The starting design was an antibody Fv against a bacterial DUF4177 domain-containing protein. All structures and binding effects described here came from prediction rather than measurement.

Target sequence: MKWEYCTLEWLWNSSQIKINYPSGNEKLSQGSYNEIVNTLNELGAEGWESVNCVSGGNWLFWTLKRGF

Starting design: VH: QVQLVQSGAEVKKPGSSVKVSCKASGGNFKDSDASWVRQAPGQGLEWMGWIFPLFRMTNYAQKFQGRVIITADESSNTAYMELNSLKSEDTAVYYCAKNTVLSGGDGGGGGGKLEIIWGQGTMVTVSS VL: DIVLTQTPLSLPVSLGDQASISCRSSQSLLYWSDDDLLHWYLQKPGQSPKLLIYKASNRASGVPDRFSGSGSGTDFTLKISRVEAEDLGVYFCSQAVSRDGETFGAGTKLELK

Here is the predicted structure of the unmutated complex.
């Protein structure tokens, strides 16, 4: 089984959302945690599964994987 | 339009605990996220922590770690901040705050809008 | 932690004056190359803080165009081109970069001479 990874980052107090794809491409957007939930569901629809989420004071960071 | 309404002022003795509520209205339970900030009389603002209830994630400022508990009740759209082992220096106005921008666009390097609303504040006085 | 130093701490003005408030950060606030994650709040007497400027230079909704923010990296300025009575209060800068949490400047009180 081979895995590829992306990351999803949210800075709460600046409303910043960033996805880093394995290609090196970034997708930037913004929103509350409602938008984070929508983003996770969109990634899930593309086959991404959350591996872990870590937090800082104003920061959440997901690592996601999918098989290929 | 989202509004944050906090519980009323409290007078507490040193060593006791206080639990402040912050109810969001004009939104759904997804809007129950909260950040907590305090302001001692005549002083600046001090971040305490925040909660993201859907993933059961909280994060606390290091100085409050072990004394603060932030929770939320999604059914009532209410967040709570409990501060234990109160000291006189904990006398402050306690605010909840929420980011209200709900939709993202392609920011192309991070130019998106930000809207933050604050509750009216809850005065907590700790005195002998 | 990131320390924000505001100057001046008190700024007496007459109505119609231009006002300028500085915020200096102990570390760069540049995030995602183009974003300076520095915000400005106004706290009017007896009220909670209200967002005024976000990401150094963007006016929040409903904020008049007499308010402007500038600067990058570590040095930031808030300007009011013509002070009105409703602008009086305490201005705070805040940083949104630290993963250890948000920090705030000590505030600048804008008050009548």
């Amino acid at each position: 089984m081979k895995w590829e990874y992306c990351t999803l980052e949210w800075l709460w107090n600046s409303s910043q959302i960033k996805i880093n794809y394995p290609s090196g491409n970034e997708k930037l957007s913004q929103g509350s945690y409602n938008e984070i939930v929508n983003t996770l569901n969109e990634l899930g629809a593309e086959g991404w599964e959350s591996v872990n989420c870590v937090s800082g004071g104003n920061w959440l960071f997901w690592t996601l994987k999918r098989g290929f | 339009q989202v509004q944050l309404v906090q519980s009323g002022a409290e007078v507490k003795k040193p060593g006791s605990s206080v639990k402040v509520s912050c109810k969001a209205s004009g939104g759904n339970f997804k809007d129950s996220d909260a950040s907590w900030v305090r302001q001692a009389p005549g002083q600046g603002l001090e971040w305490m922590g925040w909660i993201f209830p859907l993933f059961r994630m909280t994060n606390y400022a290091q100085k409050f770690q072990g004394r603060v508990i932030i929770t939320a009740d999604e059914s009532s759209n209410t967040a709570y901040m409990e501060l234990n082992s109160l000291k006189s220096e904990d006398t402050a106005v306690y605010y909840c705050a929420k980011n209200t921008v709900l939709s993202g666009g392609d920011g192309g390097g991070g130019g998106g809008k930000l809207e933050i609303i604050w509750g009216q504040g809850t005065m907590v006085t700790v005195s002998s | 932690d990131i320390v924000l130093t505001q100057t001046p701490l008190s700024l007496p003005v007459s109505l119609g004056d231009q006002a300028s408030i500085s915020c200096r950060s102990s570390q760069s606030l540049l995030y995602w190359s183009d974003d300076d994650l520095l915000h400005w709040y106004l706290q009017k007497p007896g009220q909670s803080p209200k967002l005024l400027i976000y990401k150094a230079s963007n006016r929040a909704s409903g904020v008049p165009d007499r308010f402007s923010g500038s600067g990058s990296g570590t040095d930031f300025t808030l300007k009011i081109s013509r002070v009105e009575a409703e602008d009086l209060g305490v201005y705070f800068c805040s940083q949104a970069v630290s993963r250890d949490g948000e920090t705030f400047g000590a505030g600048t009180k804008l008050e009548l001479k």

Numbering runs sequentially along each chain. Heavy-chain CDR-H2 lay against target Val54 to Gly57, Leu60 and Trp62, with heavy-chain Trp50 also reaching target Trp12. Light-chain CDR-L1 covered target Leu11, Ser14 and Gln16 to Lys18, while CDR-L3 met the target's Gly57–Asn58 loop. Light-chain Tyr31 hydrogen-bonded to target Glu9, and light-chain Arg99 formed a salt bridge with it.

## Heavy-chain F55I

F55I, in CDR-H2, left predicted affinity about the same and was not kept. Phe55 had rested on target Trp62, whereas isoleucine rested on target Leu60. One hydrophobic contact seemingly made up for the other.

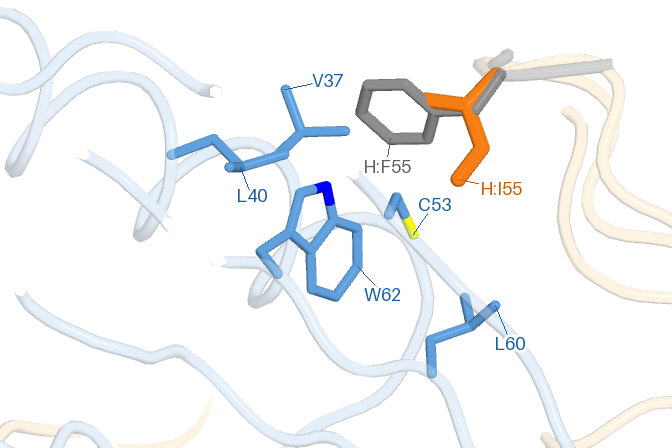
Heavy-chain F55I near target Leu60 and Trp62, with the old side chain gray, the new one orange and target residues blue. These views use one predicted model apiece and draw its polar contacts as dashes; the text goes by what most predictions agree on, which may be fewer bonds.

## Light-chain Y31F

The Y31F variant, altered in CDR-L1, was predicted to associate about as readily as the running best, which stayed in place. Removing the hydroxyl cost the hydrogen bond to target Glu9, but the ring still lay on target Leu11. That bond appeared dispensable here.

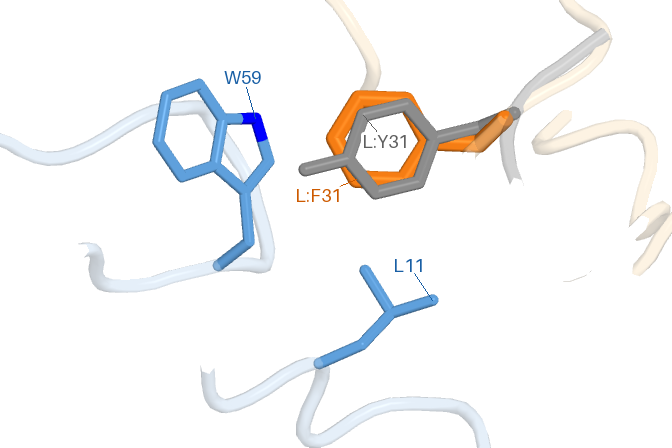
Light-chain Y31F near target Leu11 and Trp59, with the old binder overlaid on the new pose.

## Heavy-chain F52M and M57A

F52M and M57A, both in CDR-H2, improved modelled binding and were carried forward. Phe52 had made no lasting contact, but methionine reached target Trp10, Trp12, Tyr33 and Leu60. Met57 had covered target Val54, Ser55 and Leu60, while alanine only grazed the last two. A flexible methionine may suit the aromatic cluster, though neither replacement was tried alone.

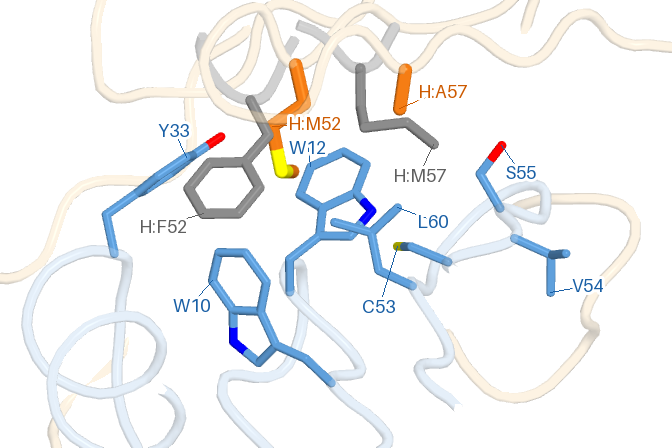
Heavy-chain F52M and M57A with target Trp10, Trp12, Tyr33, Ser55 and Leu60.

## Heavy-chain I116T

I116T, in CDR-H3, hurt predicted binding and was dropped. Ile116 had only brushed target Asn13, and threonine made no steady contact. Heavy-chain Trp50 also shifted from target Ser55 to Gly57 toward Trp10, so the smaller, polar side chain may have acted indirectly.

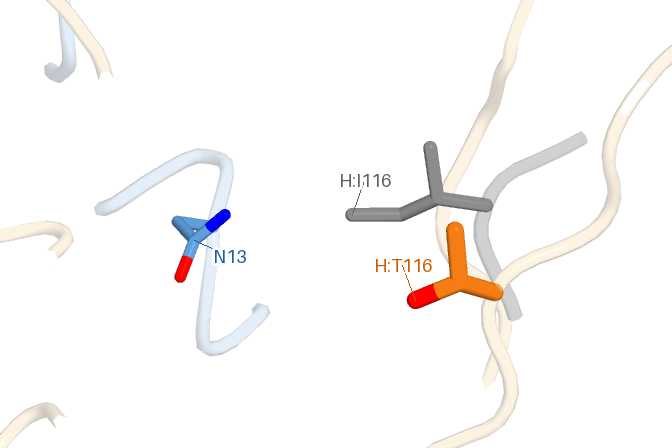
Heavy-chain I116T beside target Asn13.

## Heavy-chain D33W and light-chain G101H

D33W in CDR-H1 and G101H in CDR-L3 weakened predicted affinity and were discarded. Heavy-chain Asp33 had lain against target Trp12 and bonded through its backbone to target Tyr33. Light-chain Gly101 had skimmed target Gly57. The variant could not be placed reliably, and crowding from either larger side chain is only a guess.

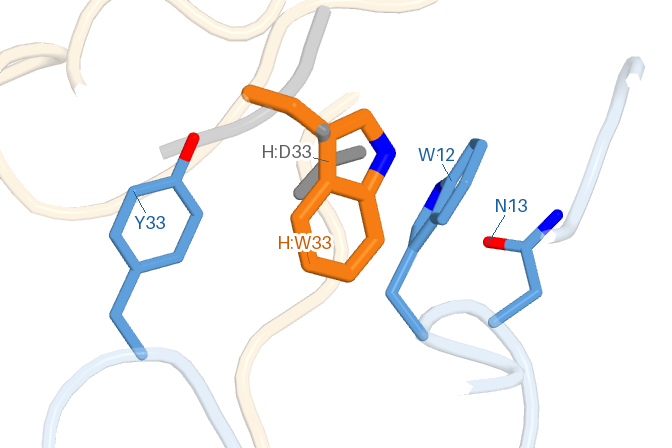
Heavy-chain D33W with target Trp12, Asn13 and Tyr33.

## Heavy-chain L54A and light-chain S98W

With L54A in CDR-H2 and S98W in CDR-L3, the Fv was predicted to associate more readily, and it became the running best. Heavy-chain Ala54 kept leucine's contact with target Tyr33. Light-chain Trp98 lost serine's backbone hydrogen bond to target Asn58 and had no stable partner in this model. Heavy-chain Asp33 gained a hydrogen bond to target Trp12, but the contacts did not single out either replacement.

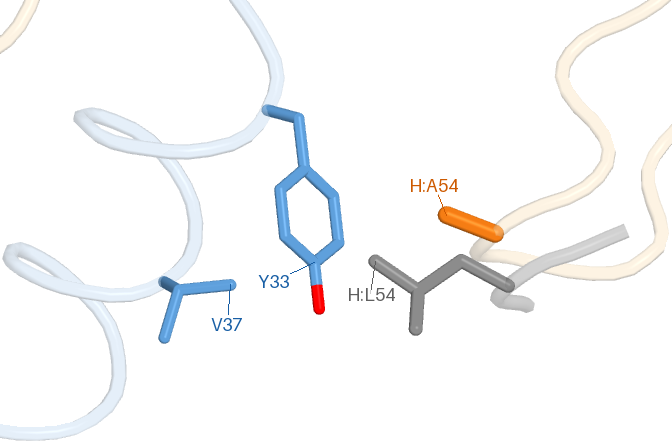
Heavy-chain L54A near target Tyr33 and Val37.

## Light-chain W32S

W32S, in CDR-L1, improved computed binding and was kept. Trp32 had hydrogen-bonded to target Glu9 and pressed against it, Lys18 and Asn20. Serine made only glancing contact with target Glu26 and Leu28. A bulky indole may have been a poor match for that charged, polar patch despite its contacts.

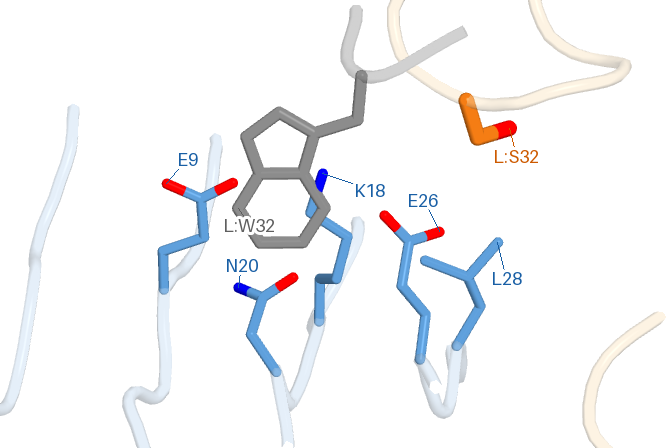
Light-chain W32S with target Glu9, Lys18, Asn20, Glu26 and Leu28.

## Heavy-chain N59L and light-chain R99Y

N59L in CDR-H2 and R99Y in CDR-L3 badly hurt predicted binding and were dropped. Heavy-chain Asn59 had hydrogen-bonded to target Ser55 and the Gly57 backbone. Light-chain Arg99 had bonded backbone to backbone with that glycine and leaned on target Trp59. No dependable pose emerged. Leucine cannot make asparagine's side-chain hydrogen bonds, but either replacement could have been responsible.

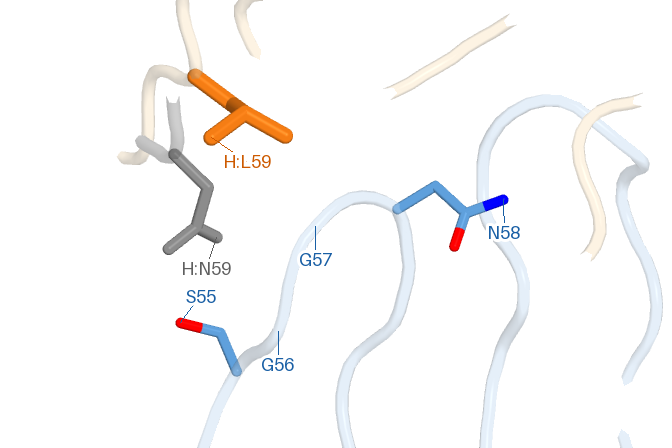
Heavy-chain N59L beside target Ser55 to Asn58.

## Heavy-chain K98L and light-chain R99I

K98L in CDR-H3 and R99I in CDR-L3 sharply weakened predicted affinity and were not kept. Heavy-chain Lys98 had scarcely reached target Trp12, while light-chain Arg99 had held target Gly57 and Trp59. Again the pose was uncertain. Both variants lacking Arg99 fared poorly, which suggested a role for it, although each carried a second replacement.

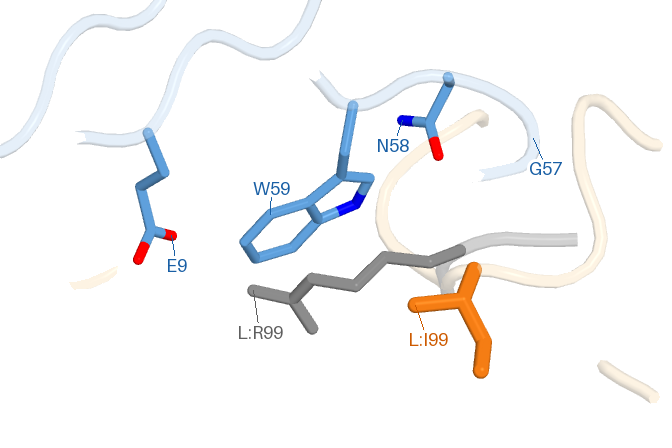
Light-chain R99I with target Glu9, Gly57, Asn58 and Trp59.

## Heavy-chain S32L

The S32L variant, altered in CDR-H1, was predicted to associate more readily and became the running best. Neither serine nor leucine made lasting contact with the target, so the contacts did not explain the gain.

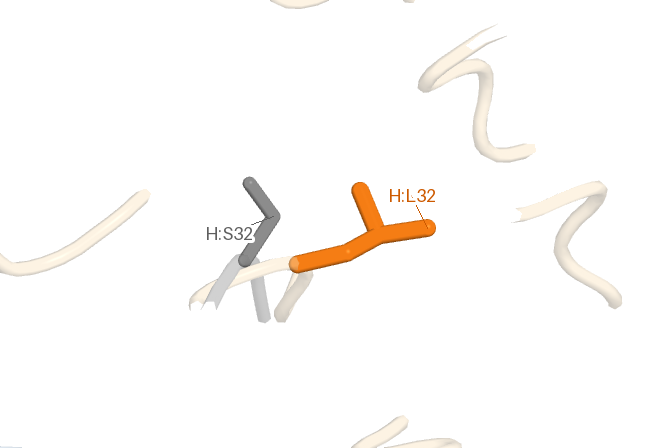
Heavy-chain S32L, with no target residue close enough to draw.

## Light-chain Y31S

Y31S, in CDR-L1, impaired modelled binding and was discarded. Tyr31 had spread over target Glu9, Leu11, Gln16 and Lys18, hydrogen-bonding to Glu9 and Lys18. Serine retained none of this, and new bonds from light-chain Ser32 and Ser33 evidently did not compensate. Since phenylalanine had been tolerated earlier, the ring probably mattered more than the hydroxyl.

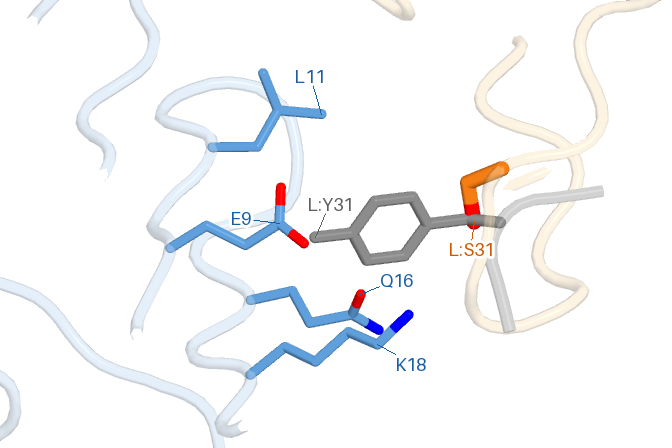
Light-chain Y31S with target Glu9, Leu11, Gln16 and Lys18.

## Heavy-chain D106G and light-chain V97T

D106G in CDR-H3 and V97T in CDR-L3 helped predicted binding and were carried forward. Heavy-chain position 106 had no steady target contact before or after. Light-chain Thr97 just reached target Leu11 and Trp59, which valine had not. Such faint contacts left the gain unexplained.

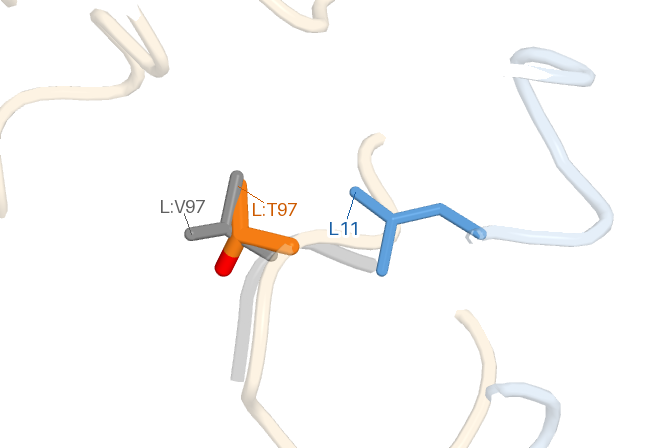
Light-chain V97T near target Leu11.

## Heavy-chain N59D and light-chain G101F

N59D in CDR-H2 and G101F in CDR-L3 weakened predicted affinity and were dropped. Heavy-chain Asp59 stayed on target Gly56 and Gly57 but lost asparagine's hydrogen bond to target Ser55. Light-chain Phe101 gave up glycine's slight contact with target Gly57 and Asn58, so its ring brought no evident benefit.

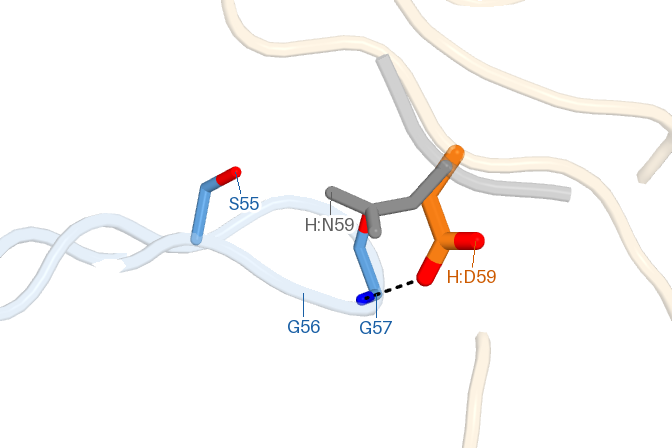
Heavy-chain N59D with target Ser55, Gly56 and Gly57.

## Heavy-chain N59D

With N59D alone, the Fv was predicted to associate less readily than the running best, which was retained. The bond to the target's Gly57 backbone survived, but the one to target Ser55 was again lost. This CDR-H2 position seemed to need a neutral amide, which can donate a side-chain hydrogen bond where aspartate and leucine cannot.

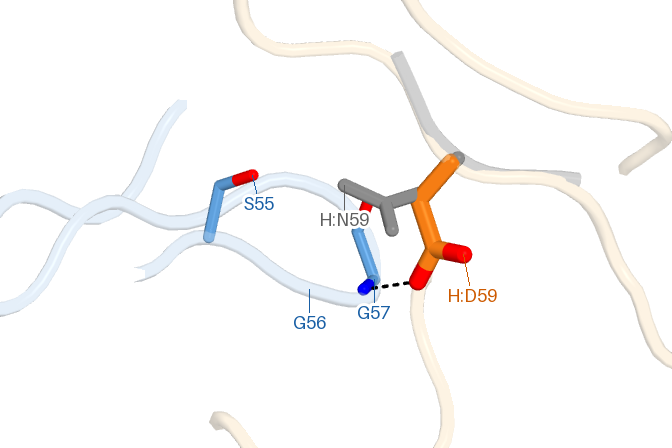
Heavy-chain N59D, as a single replacement, beside target Ser55 to Gly57.

## Heavy-chain S35L and light-chain H39N

S35L in CDR-H1 and H39N in CDR-L1 improved computed binding and were kept. Heavy-chain Leu35 met target Trp12 as serine had, but offered the indole more nonpolar surface. Light-chain Asn39 preserved histidine's hydrogen bond to the target's Asn13 backbone while shedding its packing against target Asn13 and Ser14. Heavy-chain Ala97 also reached target Trp12. A snugger seat for that tryptophan may have helped, though the replacements were not separated.

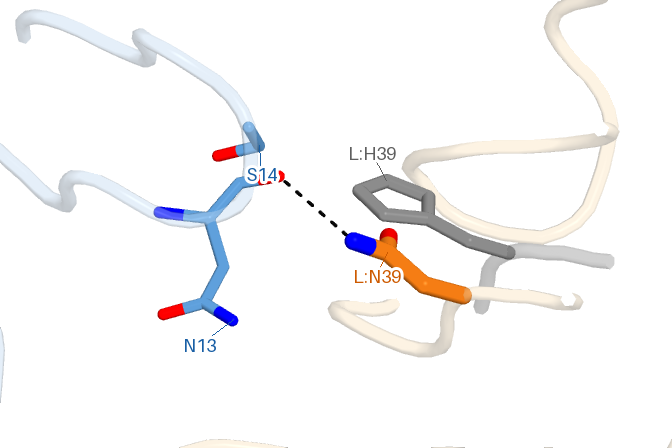
Light-chain H39N beside target Asn13 and Ser14.

## Heavy-chain I116Y

I116Y, in CDR-H3, greatly hurt predicted binding and was discarded. Ile116 had by now settled against target Trp12. Tyrosine instead lay on target Asn13 and hydrogen-bonded to its backbone, while light-chain Tyr31 and Leu37 lost contact with target Trp59. With threonine also unfavorable, the position seemed to prefer a medium-sized aliphatic side chain.

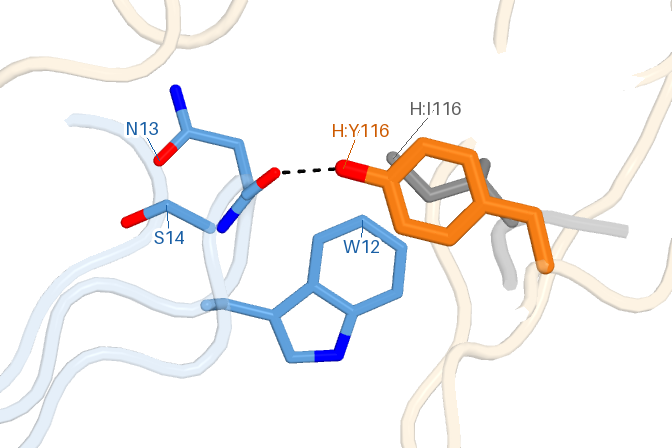
Heavy-chain I116Y with target Trp12, Asn13 and Ser14.

## The final design

The best design overall carried heavy-chain S32L, S35L, F52M, L54A, M57A and D106G, with light-chain W32S, H39N, V97T and S98W. It was predicted to bind far better than the start, with a confidently modelled interface.

Final design: VH: QVQLVQSGAEVKKPGSSVKVSCKASGGNFKDLDALWVRQAPGQGLEWMGWIMPAFRATNYAQKFQGRVIITADESSNTAYMELNSLKSEDTAVYYCAKNTVLSGGGGGGGGGKLEIIWGQGTMVTVSS VL: DIVLTQTPLSLPVSLGDQASISCRSSQSLLYSSDDDLLNWYLQKPGQSPKLLIYKASNRASGVPDRFSGSGSGTDFTLKISRVEAEDLGVYFCSQATWRDGETFGAGTKLELK

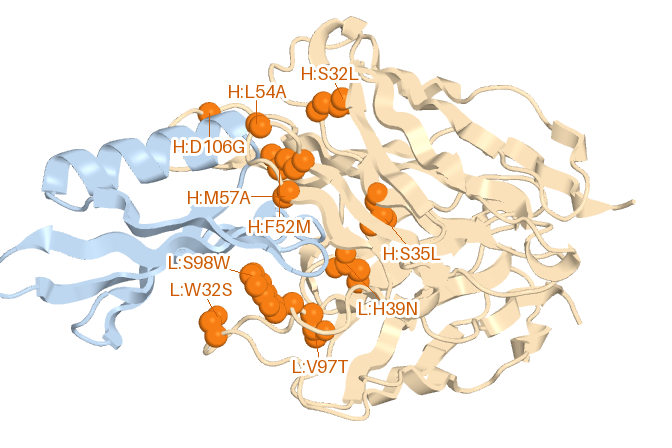
The whole final complex, with the target pale blue, the binder pale orange and side chains that differ from the start as orange spheres.

## What the target wants

The predictions favored a largely hydrophobic seat for target Trp10 and Trp12, built from heavy-chain Leu35, Trp50, Met52, Ala97 and Ile116, with heavy-chain Asp33 and Asn99 adding hydrogen bonds. Heavy-chain Phe55 covered target Tyr33, Ile36, Leu60 and Trp62, though isoleucine had been tolerated there early on.

Around the target's Gly57 turn, they favored asparagine at heavy-chain position 59. Light-chain Trp98 ended up spanning target Val54 to Gly56, Trp59 and Phe61, but its contribution was never isolated. Near target Glu9 and Lys18, they favored an aromatic ring at light-chain position 31 beside a small polar residue at 32.

They disfavored aspartate at heavy-chain 59, threonine or tyrosine at heavy-chain 116, and serine at light-chain 31. Replacing light-chain Arg99, or adding bulk at heavy-chain 33 or light-chain 101, also looked risky, though that evidence came only from paired replacements.